# Shaping a minibinder against a putative phage protein

The binder covers a largely hydrophobic surface where strands meet helices, edged by polar side chains and exposed backbone. This surface belongs to a putative phage protein from Lactobacillaceae, and the 81-residue minibinder lays two helices across it. All structures and binding effects here are computed, not measured.

Target: MLMPKPDYAIYPAVFSRDADDGYYVVTFPDVPDTISQGKTLTDAVKNAPDALGVALPDYSSYPTPTPLRDVQRAFPGDIVSLVGVDLRAARRKRRDSTVRKSVTIPQSLDHAARRAGINFSATLTEALERALEHRQN

Starting binder: SIEEFVKEAKEEYKEFLLQVLENVKKMKAAGLSEEEIKDFSEIQLELGYIAFLIRVYEKLPEEEAQKLIAAFERIEREILQ

Backbone model:
């Protein structure tokens, strides 16, 4: 009965180690269609926002998040944490071959960058290209 | 109301930070390396902070949002030292 589609969502996620291949699998109790994974726990947490961003735009109304402590109680042997996703950026990605991302940065950095006239999109693109060029993956 | 949102957001942020600390205990018990625990925890802290910032700026006028963000940073220092 309630919320219009927000531009942002936060859901609890459960990080479980798969016994067969050792990968970490990420599931979302409130978004059961969504599964993510990573070779390491760190990779799994990095991949999780994008998994939500693929699944949630298809929903006519977004599920109410289960409280973090209730999820932890239900999965006592697993690591449980919050995952957030920028839904406005995710919806645009579904429509364009070119991806748009909305990001949040510390206020002092935002103010300084705006005063300096920095192009956020260009700067982010260059930083990501450099990071990908140097990473092992 | 704004006041209810701020109160609830502070409590949710505290719960999140305490869960990060509990996850450190679980990762140590599971035998993960100090480096792996640090990397995971830093990413979780960063993503959680960003997630809360986005929600705060969506729900509050800028002045109230700035006050709440300052409170989050204080809470983080108090809990994580």
């Amino acid at each position: 009965m309630l919320m219009p589609k927000p531009d942002y969502a936060i859901y609890p996620a459960v990080f479980s180690r798969d016994a067969d291949d050792g990968y970490y699998v990420v599931t979302f109790p409130d978004v059961p269609d969504t599964i993510s994974q990573g070779k390491t726990l760190t990779d799994a947490v990095k991949n999780a926002p994008d998994a939500l961003g693929v699944a949630l735009p298809d929903y006519s109304s977004y599920p109410t998040p289960t409280p973090l402590r209730d999820v932890q109680r239900a999965f006592p042997g697993d690591i449980v944490s919050l995952v957030g996703v920028d839904l406005r950026a995710a919806r645009r990605k579904r429509r364009d071959s070119t991806v748009r991302k909305s990001v949040t940065i510390p206020q002092s950095l935002d103010h300084a960058a705006r005063r300096a006239g920095i192009n956020f999109s260009a700067t982010l693109t260059e930083a990501l290209e450099r990071a990908l060029e140097h990473r092992q993956n | 109301s704004i006041e209810e949102f701020v109160k609830e957001a502070k409590e949710e942020y505290k719960e999140f930070l305490l869960q990060v600390l509990e996850n450190v205990k679980k990762m140590k018990a599971a035998g993960l390396s100090e480096e792996e625990i640090k990397d995971f925890s830093e990413i979780q802290l960063e993503l959680g902070y960003i997630a809360f910032l986005i929600r705060v700026y969506e729900k509050l006028p800028e002045e109230e949002a700035q006050k709440l963000i300052a409170a989050f940073e204080r809470i983080e220092r108090e809990i994580l030292q």

Substitutions always refer to the binder. Each round modifies the parent sequence, meaning the best design so far.

## Round 1

Binder K26 hydrogen-bonds to the backbone of target P76 and D78, while binder L32 grazes target Y24 and L41. Hypothetically, would K26F with L32F make binding worse or better?

Prediction: Far worse, so the parent stays. No reliable binding arrangement emerges. Phenylalanine cannot make lysine's hydrogen bonds, though either substitution could be responsible.

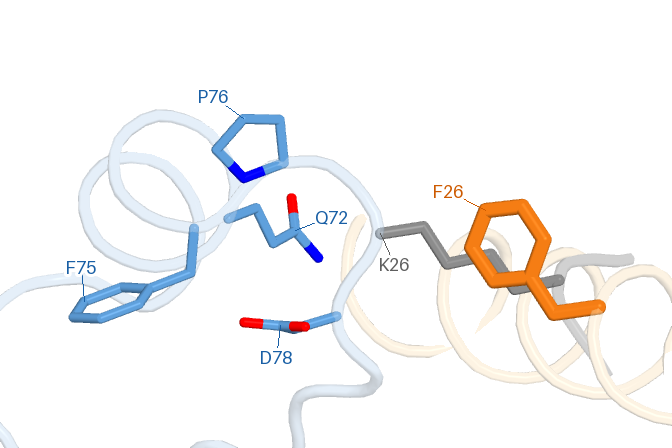
K26F near target Q72, F75, P76 and D78, with the old side chain gray, the new one orange and target residues blue. Only one of the repeated predictions is pictured each time, with dashes for its possible hydrogen bonds; the text follows the consensus of the predictions, so the two can differ.

## Round 2

Binder E36 brushes target L41 and T42, and binder A51 nestles against target Y8 and I10. Could E36G with A51S give a tighter hold?

Prediction: No, a looser hold, and both are dropped. The binder shifts, G36 only grazes target T42, and S51 only grazes target I10. Glycine may destabilize the second helix, and serine may suit the hydrophobic patch poorly.

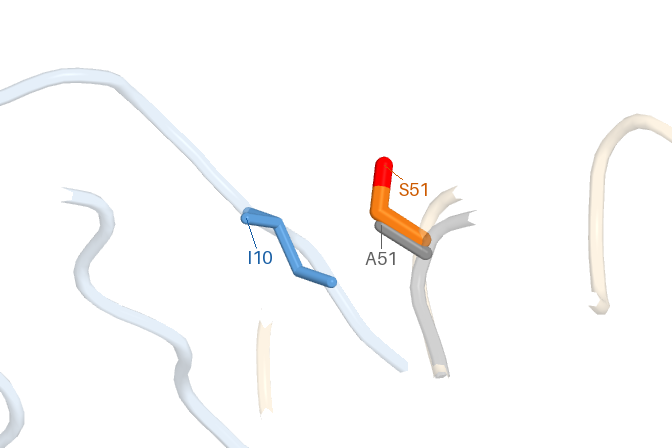
A51S beside target I10, with the old binder laid onto the new pose.

## Round 3

Binder Q44 hydrogen-bonds to target S81, and binder E58 lies near the similarly charged target D7. Would you expect Q44Y with E58S to help engagement?

Prediction: No, they should hinder it greatly, and neither is kept. The binder's placement becomes uncertain. Tyrosine may be too bulky for the middle of the interface.

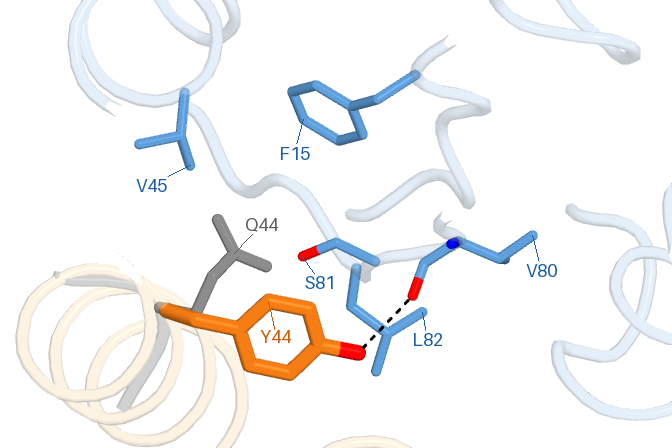
Q44Y among target F15, V45 and S81.

## Round 4

Binder N23 rests on target I79 and hydrogen-bonds to the V80 backbone, while binder E58 still neighbors target D7. Would N23L with E58T make binding worse or better?

Prediction: Far worse, leaving the parent unchanged. No convincing complex appears. Leucine may leave a target backbone group buried without its hydrogen-bond partner.

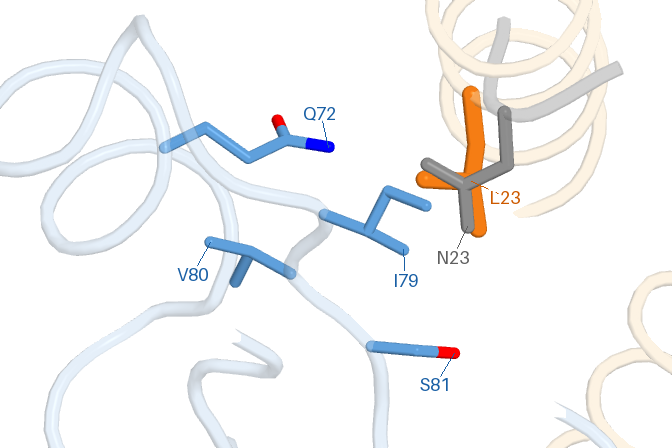
N23L near target I79 and V80.

## Round 5

Binder Q19 lies against target L68 and hydrogen-bonds to Q72 and the V80 backbone. Binder A51 meets target Y8 and I10. Could Q19E with A51D tighten the hold?

Prediction: No, it loosens, and the pair is discarded. The new contacts are uncertain. Glutamate lacks glutamine's hydrogen-bond donor, and burying either new charge is probably costly.

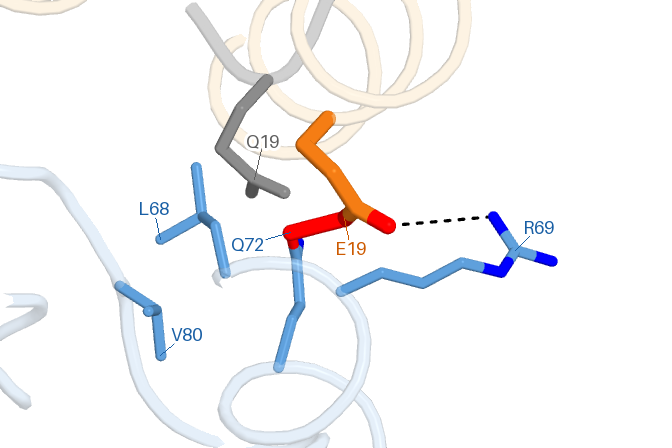
Q19E near target L68, Q72 and V80.

## Round 6

Binder F16 leans on target L82, and binder Q44 hydrogen-bonds to target S81. Should F16L with Q44I help the binder engage?

Prediction: No, engagement seems unaffected, so the parent stays. L16 keeps the contact with target L82, and I44 meets target V45 and S81. Added packing may offset the lost hydrogen bond.

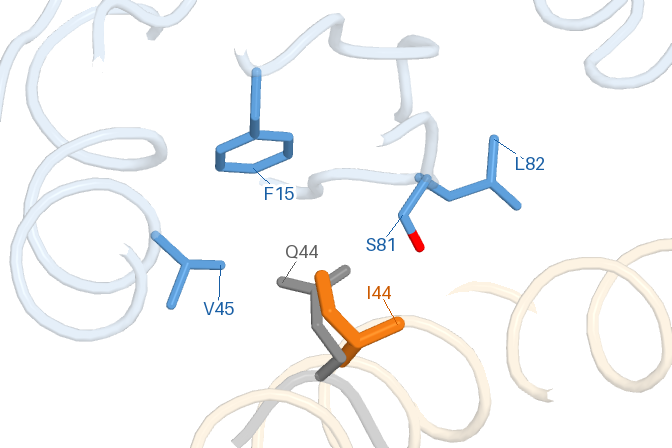
Q44I beside target V45 and S81.

## Round 7

Binder F16 touches target L82, and binder A51 touches target Y8 and I10. Hypothetically, would F16L with A51D worsen or improve binding?

Prediction: Binding is far worse, and neither carries forward. The binder cannot be placed reliably. Since F16L is tolerated in round 6, suspicion falls on aspartate facing a hydrophobic patch.

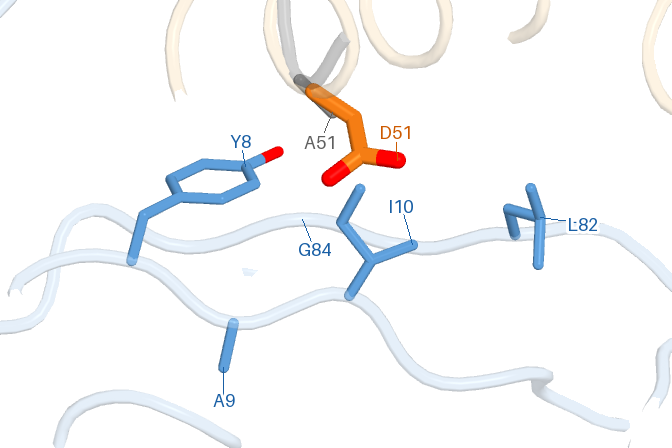
A51D near target Y8 and I10, with the variant laid onto the earlier design's pose.

## Round 8

Binder F16 sits against target L82, and binder L47 against target P49. Could F16M with L47M give a tighter hold?

Prediction: Yes, a much tighter hold, and this becomes the parent sequence. M16 reaches target L68, while M47 spans target V45 and P49. Binder E15, L32 and F40 gain packing against target R69, L41 and F15, respectively. Flexible methionines may fit this surface more closely, although their separate contributions are unknown.

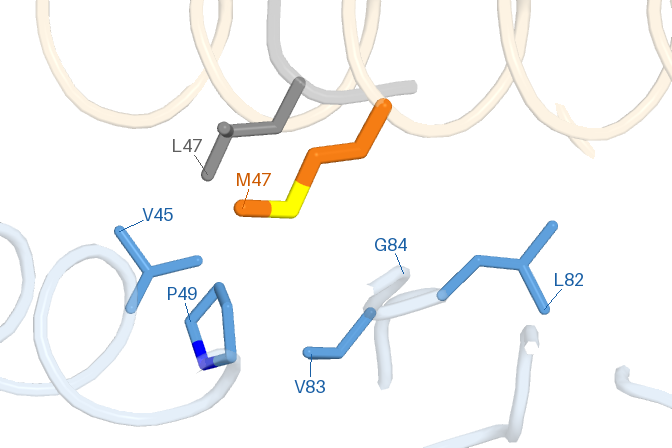
L47M beside target V45 and P49.

## Round 9

Binder E36 skims target T42, and binder Q44 now rests against target S81. Would you expect E36L with Q44K to help engagement?

Prediction: No, they should hinder it severely, and both are dropped. No dependable arrangement emerges, possibly because lysine brings a charge into largely nonpolar surroundings.

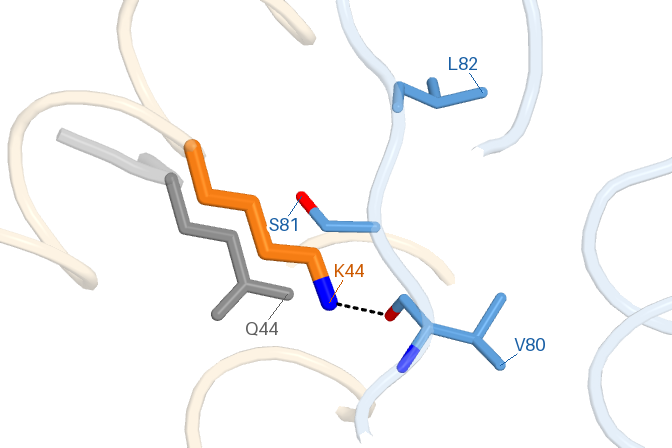
Q44K near target V80, S81 and L82.

## Round 10

Binder I50 grazes target Y8, while binder R55 now has no lasting target contact. Would I50K with R55F make binding worse or better?

Prediction: Better, and both join the parent sequence. K50 still only grazes target Y8, and F55 finds no steady partner, so the contacts do not explain the gain.

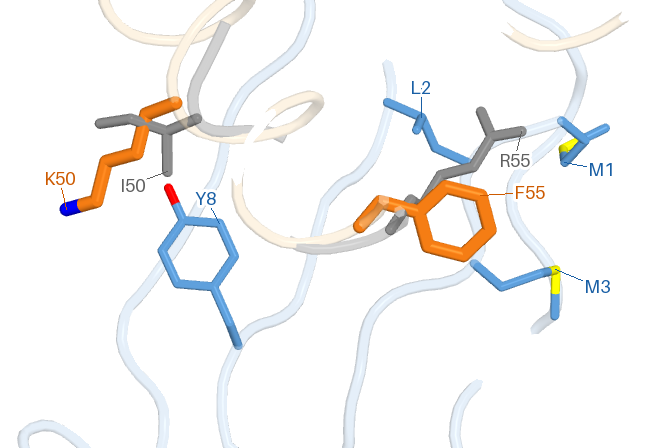
R55F and I50K with target M1, L2, M3 and Y8.

## Round 11

Binder F40 covers target L41, V45 and I79, while binder F52 brushes target L82. Could F40V with F52R tighten the hold?

Prediction: No, a looser hold, so the parent stays. V40 meets target L41 and T42 but loses V45 and I79, and R52 skims target I10 and L82. Lost aromatic coverage may outweigh new hydrogen bonds from binder E36 to target T42.

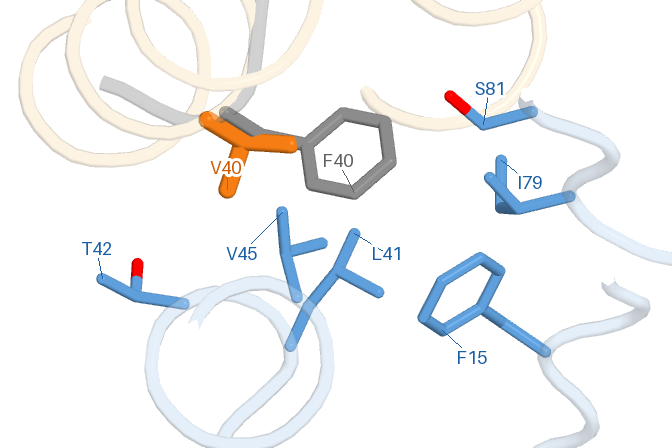
F40V among target L41, T42, V45 and I79.

## Round 12

Binder E15 forms a salt bridge with target R69, and binder F55 lacks a consistent partner. Should E15D with F55N help engagement?

Prediction: No, engagement seems unchanged, and neither is kept. The shorter D15 only brushes target L68 and R69, and N55 makes no stable contact. The salt bridge therefore appears dispensable.

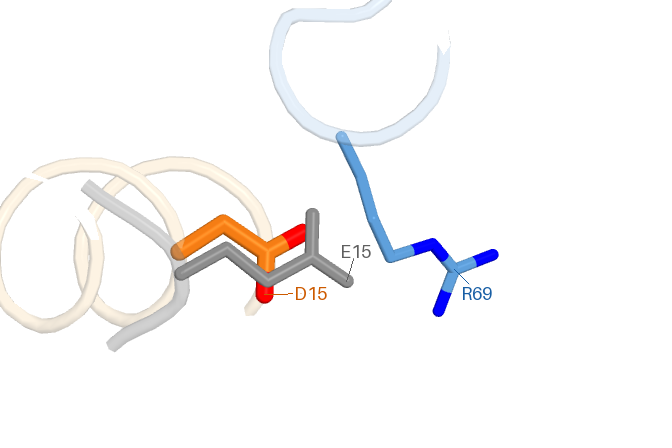
E15D beside target R69.

## Round 13

Binder F52 lightly touches target L82, while binder F55 has no regular contact. Hypothetically, would F52L with F55W make binding worse or better?

Prediction: Worse, and the pair is discarded. Neither new residue holds a target contact, so the interface offers little explanation.

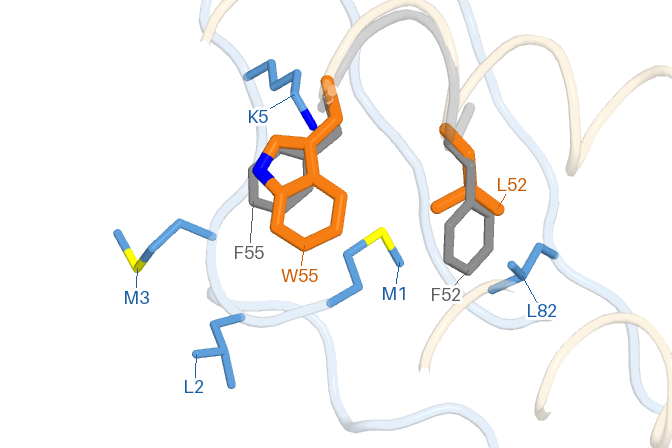
F55W and F52L with target M3, K5 and L82.

## Round 14

Binder F55 and E58 both lack steady target contacts. Could F55I with E58F give a tighter hold?

Prediction: No, the hold stays similar, and the parent remains. I55 meets target K5 and I10, F58 meets target K5 and P6, and binder A51 gains target Y8. These extra contacts apparently bring little net benefit.

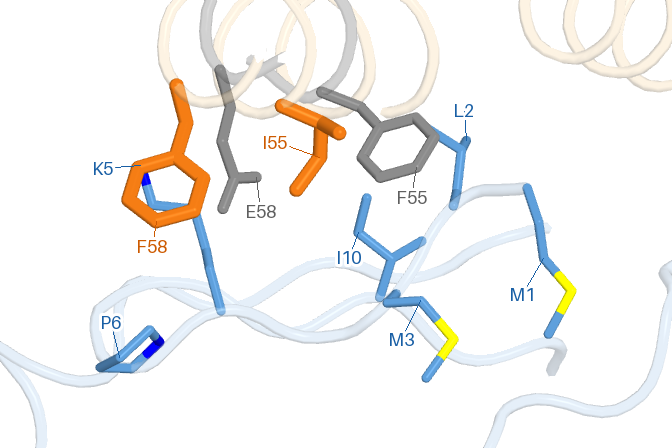
F55I and E58F near target K5, P6 and I10.

## Round 15

Binder Q44 rests on target S81, and binder K50 skims target Y8. Would you expect Q44L with K50L to help engagement?

Prediction: No, they should hinder it, and both are dropped. L44 contacts target V45 and S81, while L50 still only skims target Y8. The added packing leaves the decline unexplained.

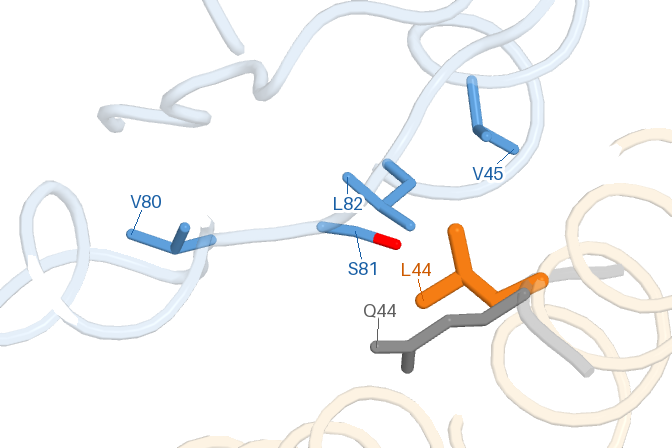
Q44L beside target V45 and S81.

## Round 16

Binder K26 hydrogen-bonds to the backbone of target P76 and D78 and leans on I79. Binder E58 has no lasting contact. Would K26T with E58W make binding worse or better?

Prediction: Better, and both enter the parent sequence. T26 keeps target I79 without the hydrogen bonds, and W58 lies against target K5 and P6. Tryptophan's broad ring may cover this loop more effectively than phenylalanine does in round 14, but threonine could also contribute.

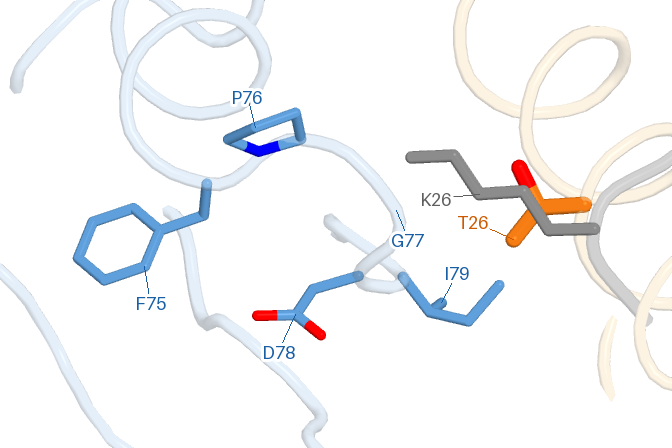
K26T near target P76, D78 and I79.

## What does this target want from a binder?

The best design combines F16M, K26T, L47M, I50K, R55F and E58W, and is predicted to bind far better than the start.

Final binder: SIEEFVKEAKEEYKEMLLQVLENVKTMKAAGLSEEEIKDFSEIQLEMGYKAFLIFVYWKLPEEEAQKLIAAFERIEREILQ

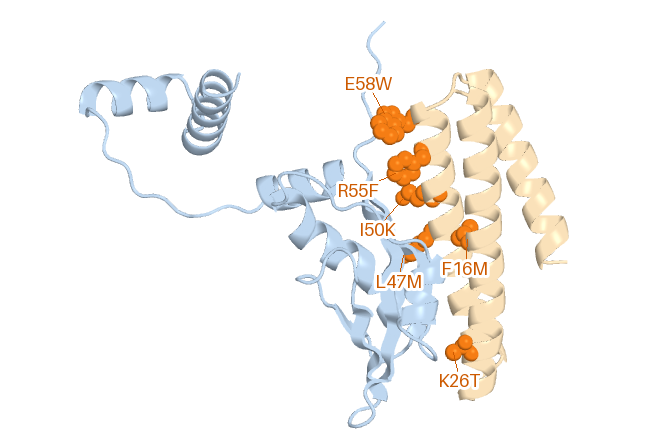
The final complex, with the target pale blue, the binder pale orange and side chains that differ from the start as orange spheres.

On the binder's first helix, the predictions favor amides at Q19 and N23, which hydrogen-bond to the target's V80 backbone, alongside a flexible, nonpolar M16 against target L68 and L82.

On the second helix, they favor aromatic F40 over target F15, L41, V45 and I79, and pliable M47 over target V45 and P49. Neutral Q44 meets target S81, and small A51 fits against target Y8 and I10. In the final model, binder F55 joins that patch, while binder W58 covers target K5 and P6.

The predictions disfavor designs with serine or aspartate at binder position 51, tyrosine, lysine or leucine at 44, valine at 40, or replacements for Q19, N23 or F52. Because substitutions come in pairs, each single-position preference remains an inference.